The target was a phage tail assembly chaperone protein (E, or 41 or 14) from Rhodobacterales, possibly a single domain of it. The site engaged by the binder, an antibody Fv, combined a helical surface with a neighbouring strand and loop near the target's N-terminus.

Target sequence: MAHTETYTLEYPFTHKGEEVTELTIRRPKMRDLKKFEAIKDKMKKSFTMLSDLAEIGPDTVEELDPVDFNAASVMIAGFLGVSEEEIQKISGQFPSS

Starting Fv: VH: QVQLVQSGAEVKKPGSSVKVSCKASGGTFIDVMISWVRQAPGQGLEYLGWIVLVFGMTKYNEKFKGRVTITADKSTSTAYMELSSLRSEDTAVYYCARIDLSNGKLVPFKYWGQGTMVTVSS VL: DVVMTQSPLSLPVTLGQPASISCRSSQSLLYSNGVNYLYWFQQRPGQSPRRLIYKASNLASGVPDRFSGSGSGTDFTLKISRVEAEDVGVYYCMQALQFPYTFGQGTKLEIK

Modelled complex:
């Protein structure tokens, strides 16, 4: 059973001289779940989850194309065993254009 | 396996609204992003916007801002596109198309719905 | 918006002969990763669009190898090495680098 899954960015970029082409997203530990549960702002929670589980800085998360952010968030939801109903609740926190 | 089944043809009067549905089957809600594209009779394709079905996050073509609303119903695995203040130039076939997440990467426009004809006439 | 321009708009072809369709974009579709975000779709009469080529030159699964895509930057070409009766339809290029994604006008391929 894999401890990580790789998401290949549709729109890779360079941030602070480092090329970002993929996200390696790890399975959460209980300390991660405890931390995430304590975050009340759903947008801040989503950014923190991606930043922590992909082991990239929050400023790097802010540079992601929205399509890539959404795809990575779907993979994280799969790792957490989050139901479709719970995922729908989380999605109400993402900005829309 | 993955199928996108759209609602049936509609005839509408100018100034009214239409809501077209697109039901995904054979996959899970968490793997699907739905795009909406239209095609006026004898004309080309025009992109409307997309929704991430799992999160309900949307992005719209600015040309349609204020008139198009894309939503989803998680209980039925169905996306909707509503176009308001209809005009004769909105007469078109409306398609949904899937942006798929496969093996950790996006695969856009692999699966298309059958299309929904919307006719706007007096 | 990125403007996509196809030529020709009408393409009558004799069965068994090659066909070539040009697509030009108002902006480069070549991204920093070396990939061109250009797609080709086929729409047979009365059917939904079908993805033929993704990212300029990659043949989609289930598409016959008589189809090929080439080009980079602003100039792209779809080729059919030997046209068959089932190839009748309208062909569209589409860019997916800059939202909103935009399509060319379409090229109607007909058998003479």
């Amino acid at each position: 059973m894999a401890h990580t899954e790789t998401y290949t960015l549709e729109y890779p970029f360079t941030h602070k001289g480092e090329e970002v082409t993929e996200l390696t997203i790890r399975r959460p530990k209980m300390r991660d779940l405890k931390k995430f549960e304590a975050i009340k702002d759903k947008m801040k929670k989503s950014f923190t989850m991606l930043s922590d589980l992909a082991e990239i800085g929050p400023d790097t998360v802010e540079e992601l194309d929205p399509v890539d952010f959404n795809a990575a968030s779907v993979m994280i939801a799969g790792f957490l065993g989050v139901s479709e109903e719970e995922i729908q609740k989380i999605s109400g926190q993402f900005p829309s254009s | 396996q993955v199928q996108l089944v759209q609602s049936g043809a509609e005839v509408k009067k100018p100034g009214s609204s239409v809501k077209v549905s697109c039901k995904a089957s054979g996959g899970t809600f968490i793997d699907v992003m739905i795009s909406w594209v239209r095609q006026a009779p004898g004309q080309g394709l025009e992109y409307l916007g997309w929704i991430v079905l799992v999160f309900g996050m949307t992005k719209y073509n600015e040309k349609f801002k204020g008139r198009v609303t894309i939503t989803a119903d998680k209980s039925t695995s169905t996306a909707y596109m509503e176009l308001s203040s209809l005009r004769s130039e909105d007469t078109a076939v409306y398609y949904c198309a899937r942006i798929d997440l496969s093996n950790g990467k996006l695969v856009p426009f692999k699966y298309w719905g059958q299309g929904t004809m919307v006719t706007v006439s007096s | 918006d990125v403007v996509m321009t196809q030529s020709p708009l009408s393409l009558p072809v004799t069965l068994g002969q090659p066909a070539s369709i040009s697509c030009r974009s108002s902006q480069s579709l070549l991204y920093s990763n070396g990939v061109n975000y250009l797609y080709w779709f086929q729409q047979r009469p009365g059917q939904s669009p079908r993805r033929l080529i993704y990212k300029a030159s990659n043949l989609a699964s289930g598409v016959p190898d008589r189809f090929s895509g080439s080009g980079s930057g602003t100039d792209f070409t779809l080729k059919i090495s030997r046209v068959e009766a089932e190839d009748v339809g309208v062909y569209y290029c589409m860019q997916a680098l800059q939202f909103p994604y935009t399509f060319g006008q379409g090229t109607k391929l007909e058998i003479k």

Residues are numbered sequentially along each chain, not by an antibody scheme. All structures and binding effects described here were predicted by computation, not measured.

Round 1 introduced heavy-chain V52G in CDR-H2, where the valine had rested against target Asn70. The variant ranked far better and became the incumbent. Gly52 hardly reached Asn70, but heavy-chain Val32 now met target Asn70 and Ala71, and heavy-chain Val54 replaced Leu101 against target Val74. Removing the side chain probably let the neighbouring loops settle onto the helix.

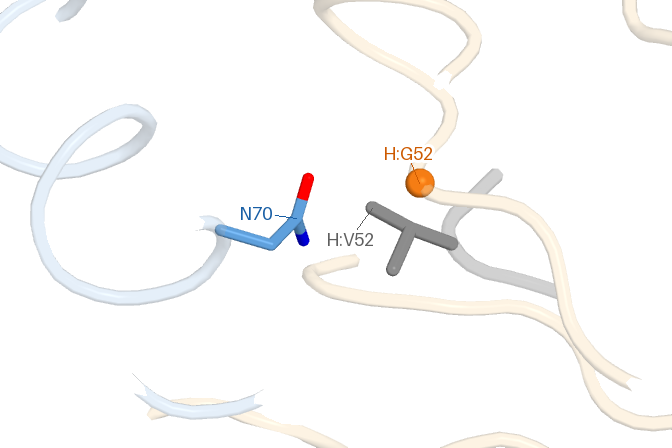
Heavy-chain V52G beside target Asn70, with the old side chain gray, the new one orange and target residues blue. Here and below, any dashes link polar atoms that lie close in one sampled model; a bond that most other predictions lack is treated as absent in the text.

Round 2 combined heavy-chain V54L/L101W. The valine had contacted target Val74, and the leucine target Tyr7 and Met75. The pair underperformed in silico. Both larger residues kept those partners, and heavy-chain Trp50 gained target Val67, so the contacts did not explain the decline.

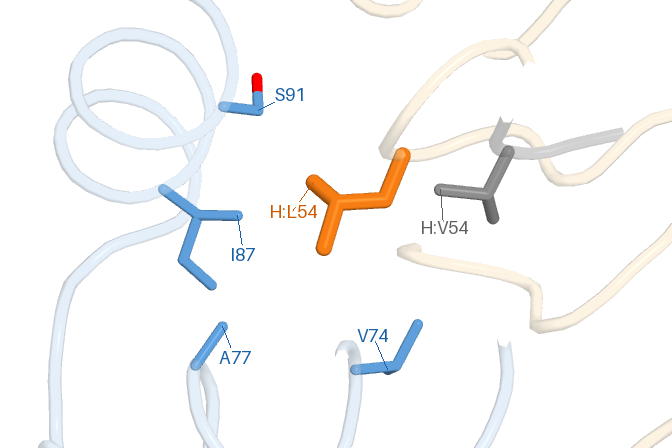
Heavy-chain V54L with target Val74, Ala77, Ile87 and Ser91.

In round 3, heavy-chain L106Y replaced a CDR-H3 leucine lying among target Tyr7, Glu10, Val67 and Ala71. It was predicted to be strongly deleterious. The tyrosine retained only Glu10 and Val67, suggesting that a long, flat ring fitted poorly between strand and helix.

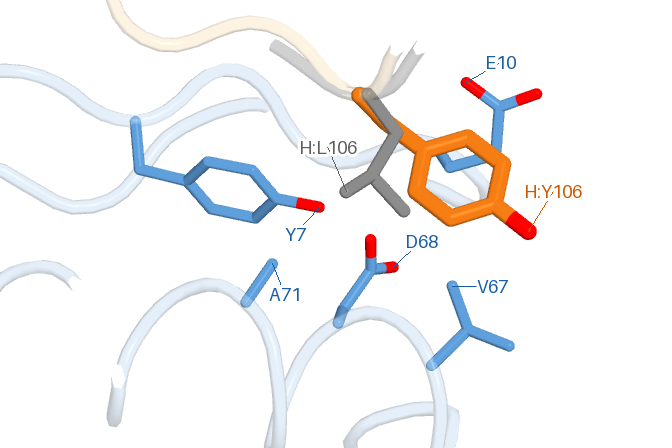
Heavy-chain L106Y among target Tyr7, Glu10, Val67 and Ala71.

Round 4 tested heavy-chain V32Y/G104Y. Val32 had touched target Asn70 and Ala71, while Gly104 shared a backbone hydrogen bond with target Thr8. This variant ranked worse. Tyr104 kept that bond, added one to target Glu5 and reached Met75, but Tyr32 found no stable partner. Heavy-chain Leu101 and Leu106 also lost target Met75 and Tyr7, respectively. The lost packing may have outweighed the gains.

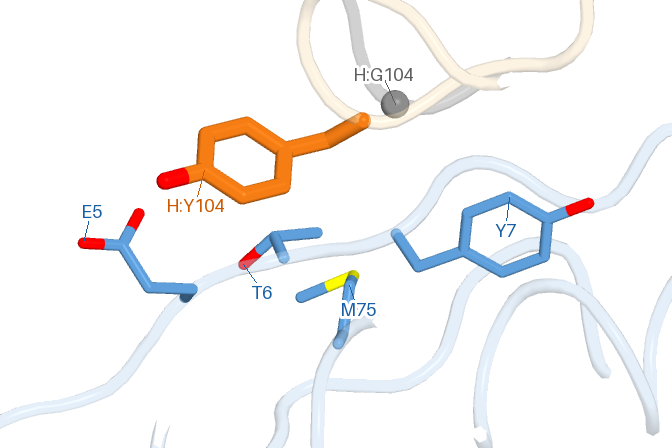
Heavy-chain G104Y near target Glu5, Thr6, Tyr7 and Met75.

Round 5 made light-chain Y37L in CDR-L1. The tyrosine had lain against target Glu10 and Tyr11 and hydrogen-bonded to the Glu10 backbone. The substitution was predicted to be neutral and was not kept. Leucine held only Tyr11, while heavy-chain Val54 and Leu101 gained target Ala77 and Val74, respectively, perhaps in compensation.

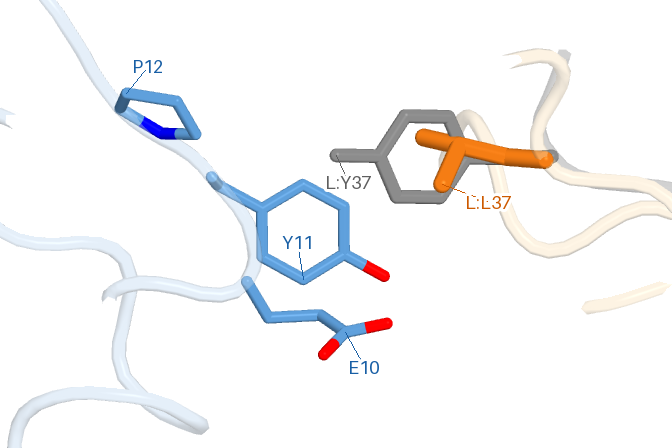
Light-chain Y37L beside target Glu10, Tyr11 and Pro12.

In round 6, light-chain Y31H altered a residue that contacted target Tyr11 and Pro12 and hydrogen-bonded to the Pro12 backbone. It ranked about level with the incumbent, which stayed. Histidine lost Tyr11 but preserved both interactions with Pro12, so a smaller polar ring apparently sufficed.

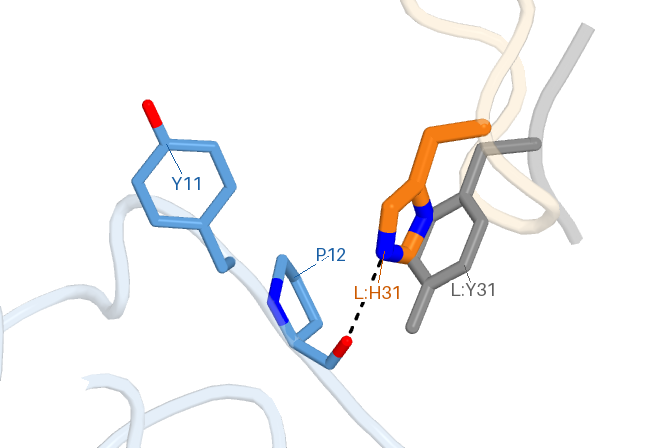
Light-chain Y31H with target Tyr11 and Pro12.

Round 7 paired heavy-chain M33I/F55N, at positions that had touched target Val67 and Ser73, respectively. The variant outperformed the incumbent in silico and replaced it. Ile33 kept Val67 and added target Asn70, while Asn55 only grazed target Ser46, Phe69, Asn70 and Ser73. Either snugger packing by the branched isoleucine or an amide better suited to these largely polar neighbours could have helped.

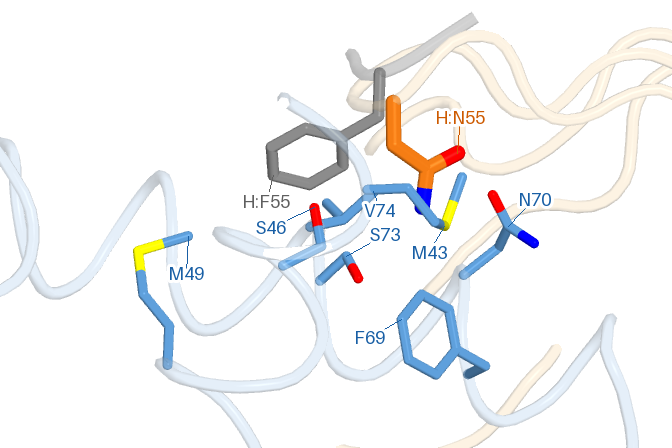
Heavy-chain F55N near target Ser46, Phe69, Asn70 and Ser73.

Round 8 repeated light-chain Y37L on the new incumbent, where the tyrosine still engaged target Glu10 and Tyr11. The ranking was again essentially unchanged, and tyrosine stayed. Leucine touched only Tyr11, this time without gains elsewhere, suggesting that the Glu10 contacts contributed little.

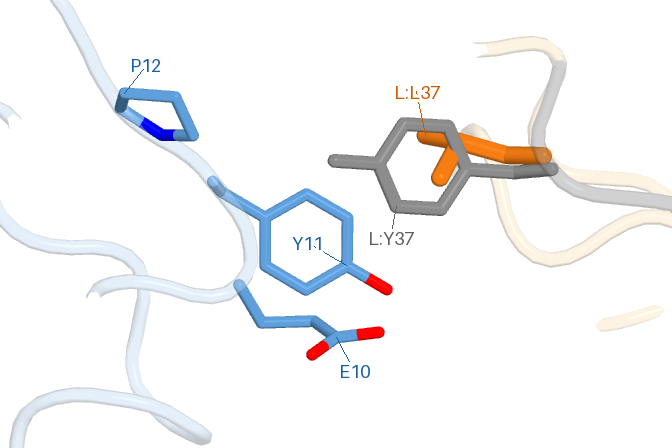
Light-chain Y37L against target Glu10, Tyr11 and Pro12.

Round 9 tried light-chain Y37F, removing just the hydroxyl that bonded to the backbone of target Glu10. Predicted to be neutral, it was not carried forward. The ring still lay against target Glu10 and Tyr11, so the hydrogen bond appeared dispensable.

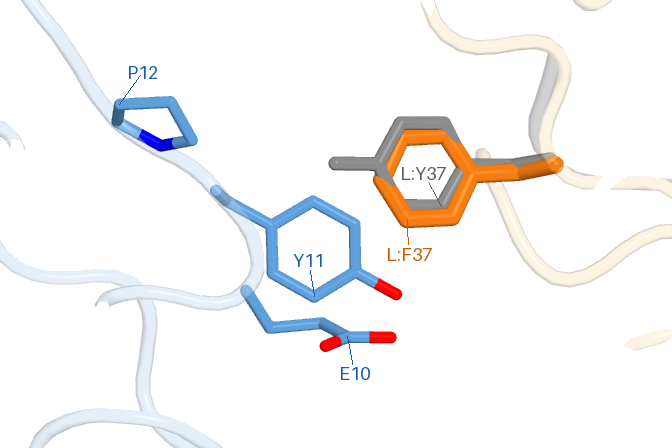
Light-chain Y37F with target Glu10, Tyr11 and Pro12.

Round 10 introduced heavy-chain G52A/L106G. Gly52 had scarcely met target Asn70, and Leu106 in this incumbent contacted target Tyr7, Glu10 and Ala71. The pair ranked far worse. Ala52 pressed against Asn70, Gly106 merely brushed Glu10, and the Fv shifted, separating heavy-chain Val32 from Asn70 and Ala71. Restoring a side chain at 52, emptying the space at 106, or both could have been responsible.

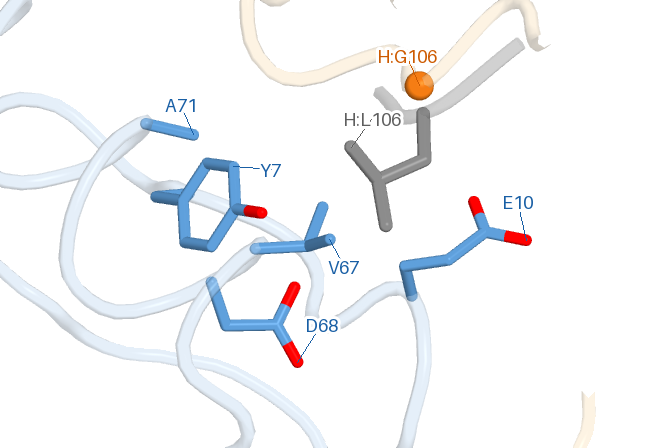
Heavy-chain L106G among target Tyr7, Glu10, Val67 and Ala71.

In round 11, heavy-chain L106N changed that leucine alone, placing an amide where it had met target Tyr7, Glu10 and Ala71. It underperformed severely in silico. Asparagine hydrogen-bonded to Tyr7 and touched target Glu10 and Val67, but the Fv again moved and heavy-chain Val32 lost Asn70 and Ala71. A polar bond seemingly could not replace hydrophobic packing here, even with a side chain of similar size.

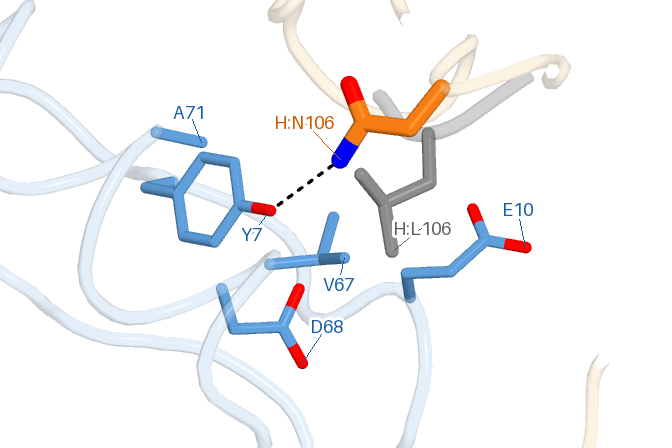
Heavy-chain L106N with target Tyr7, Glu10, Val67 and Ala71.

Round 12 made heavy-chain I30R/D31V in CDR-H1, where Ile30 had leaned on target Val74 and Asp31 had skimmed it. The pair was predicted to be beneficial and gave the next incumbent. Both new residues made much the same contacts as the old, while heavy-chain Leu101 gained Val74 and Leu106 regained target Val67. Better seating of CDR-H3 or a more positive charge near an acidic target may have contributed, though neither substitution was tested alone.

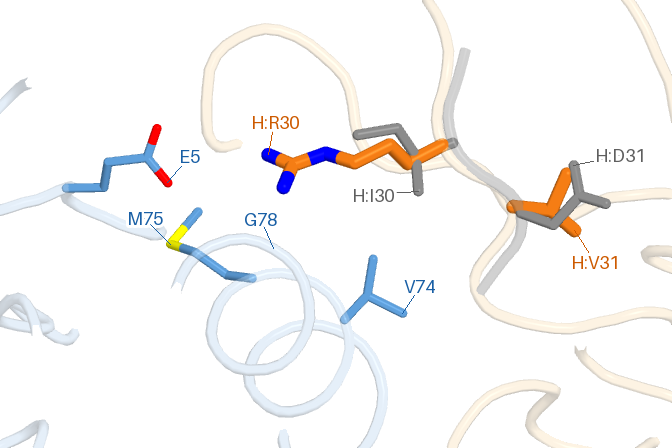
Heavy-chain I30R/D31V near target Glu5, Val74, Met75 and Gly78.

Round 13 tested heavy-chain R30F/I33W. Arg30 had contacted target Val74, and Ile33 target Val67 and Asn70. The variant ranked far worse. The Fv docked differently, with Phe30 just reaching target Glu5 and Arg27, and Trp33 bonding to the backbone of target Val82 and lying against Glu84 and Ile87. The original arrangement probably could not accommodate the added aromatic bulk.

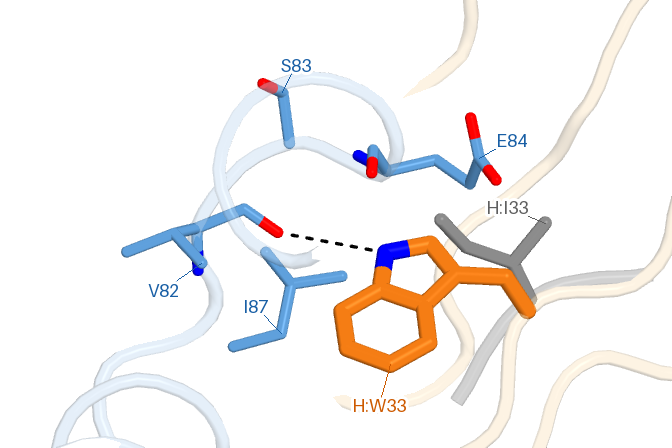
Heavy-chain I33W near target Val82, Ser83, Glu84 and Ile87, with the old binder superimposed on the new pose.

Round 14 joined heavy-chain G104L with light-chain N33I. The glycine had bonded to the backbone of target Thr8, and the asparagine had touched target Pro12. The combination was predicted to be deleterious. Both interactions survived and Leu104 added target Glu5, Thr6 and Met75, but heavy-chain Leu106 lost target Val67. As in round 4, bulk at 104 may have disturbed nearby packing, although the second substitution could also have mattered.

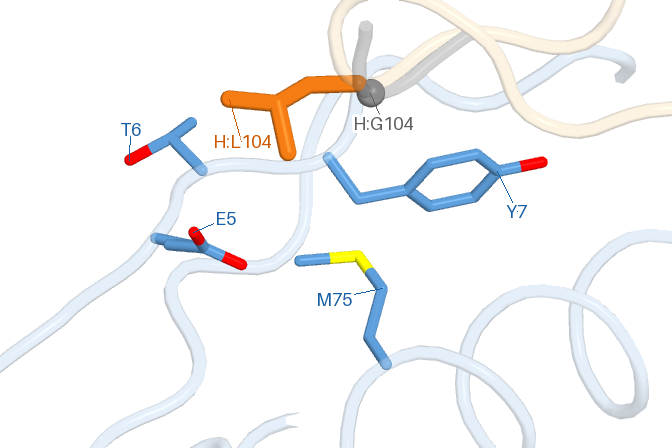
Heavy-chain G104L beside target Glu5, Thr6, Tyr7 and Met75.

In round 15, light-chain K55N replaced a CDR-L2 lysine that formed a salt bridge with target Glu10. The ranking hardly moved, and the incumbent stood. Asparagine made only marginal contact with Glu10, so the charge pair probably added little, as is common when water competes for both partners.

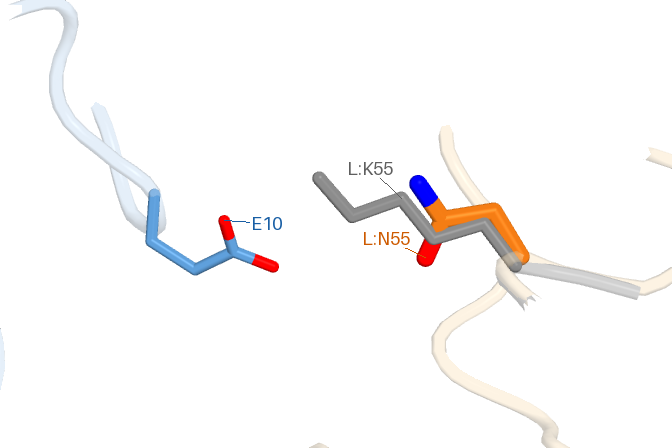
Light-chain K55N with target Glu10.

Round 16 combined heavy-chain N55I/L106Y. Asn55 by then hydrogen-bonded to target Asn70, and Leu106 contacted target Tyr7, Glu10, Val67 and Ala71. The pair underperformed in silico by a wide margin. Ile55 met target Ser73 and Val74, while Tyr106 touched Glu10 and bonded to target Tyr11. The Fv shifted, pulling heavy-chain Val32 off the helix. Given round 3, L106Y likely accounted for much of the loss.

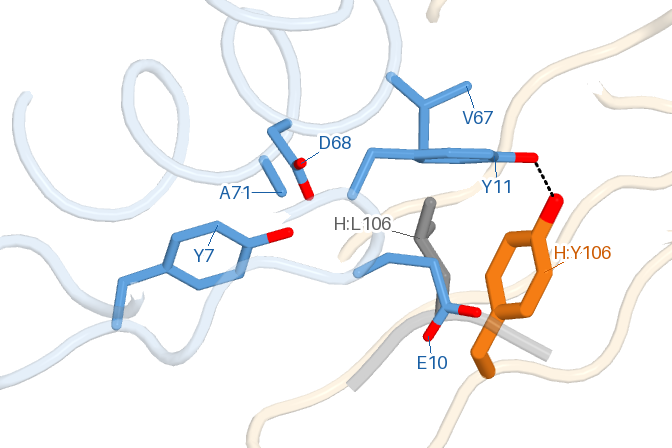
Heavy-chain L106Y among target Tyr7, Glu10, Tyr11, Val67 and Ala71.

The best design was therefore the round 12 variant, carrying heavy-chain I30R/D31V/M33I/V52G/F55N and an unchanged light chain. It ranked far better than the start, and its interface was modelled with confidence.

Final Fv: VH: QVQLVQSGAEVKKPGSSVKVSCKASGGTFRVVIISWVRQAPGQGLEYLGWIGLVNGMTKYNEKFKGRVTITADKSTSTAYMELSSLRSEDTAVYYCARIDLSNGKLVPFKYWGQGTMVTVSS VL: DVVMTQSPLSLPVTLGQPASISCRSSQSLLYSNGVNYLYWFQQRPGQSPRRLIYKASNLASGVPDRFSGSGSGTDFTLKISRVEAEDVGVYYCMQALQFPYTFGQGTKLEIK

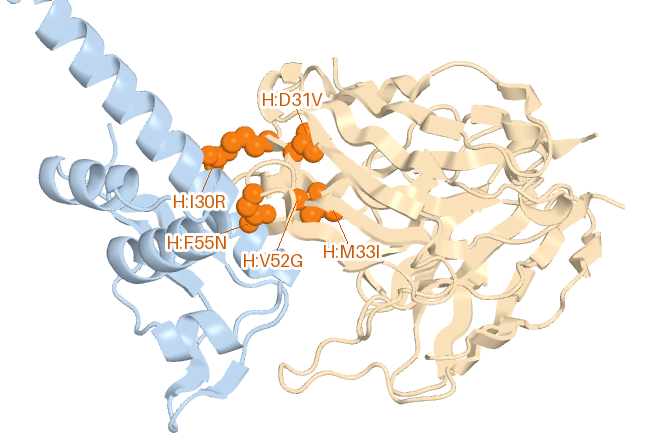
The final complex, with the target pale blue, the binder pale orange and side chains that differ from the start as orange spheres.

Against this target, the predictions favored a binder that spanned strand and helix with medium-sized aliphatic side chains. Heavy-chain Leu106 was the clearest requirement, fitting among target Tyr7, Glu10, Val67 and Ala71, where neither tyrosine nor asparagine served. Heavy-chain Val32, Ile33, Val54 and Leu101 covered the target helix from Val67 to Ala77, helped by glycine at heavy-chain 52, while heavy-chain Gly104 paired with the backbone of target Thr8. Heavy-chain Arg30 with Val31, and Ile33 with Asn55, were favored as pairs.

The light chain covered the target's Glu10 to Pro12 loop more tolerantly, giving up a hydrogen bond or a salt bridge at little predicted cost. The predictions argued against replacing heavy-chain Leu106 and, on the evidence of paired substitutions only, against adding bulk at heavy-chain 32, 33, 54, 101 or 104, even where it created new contacts.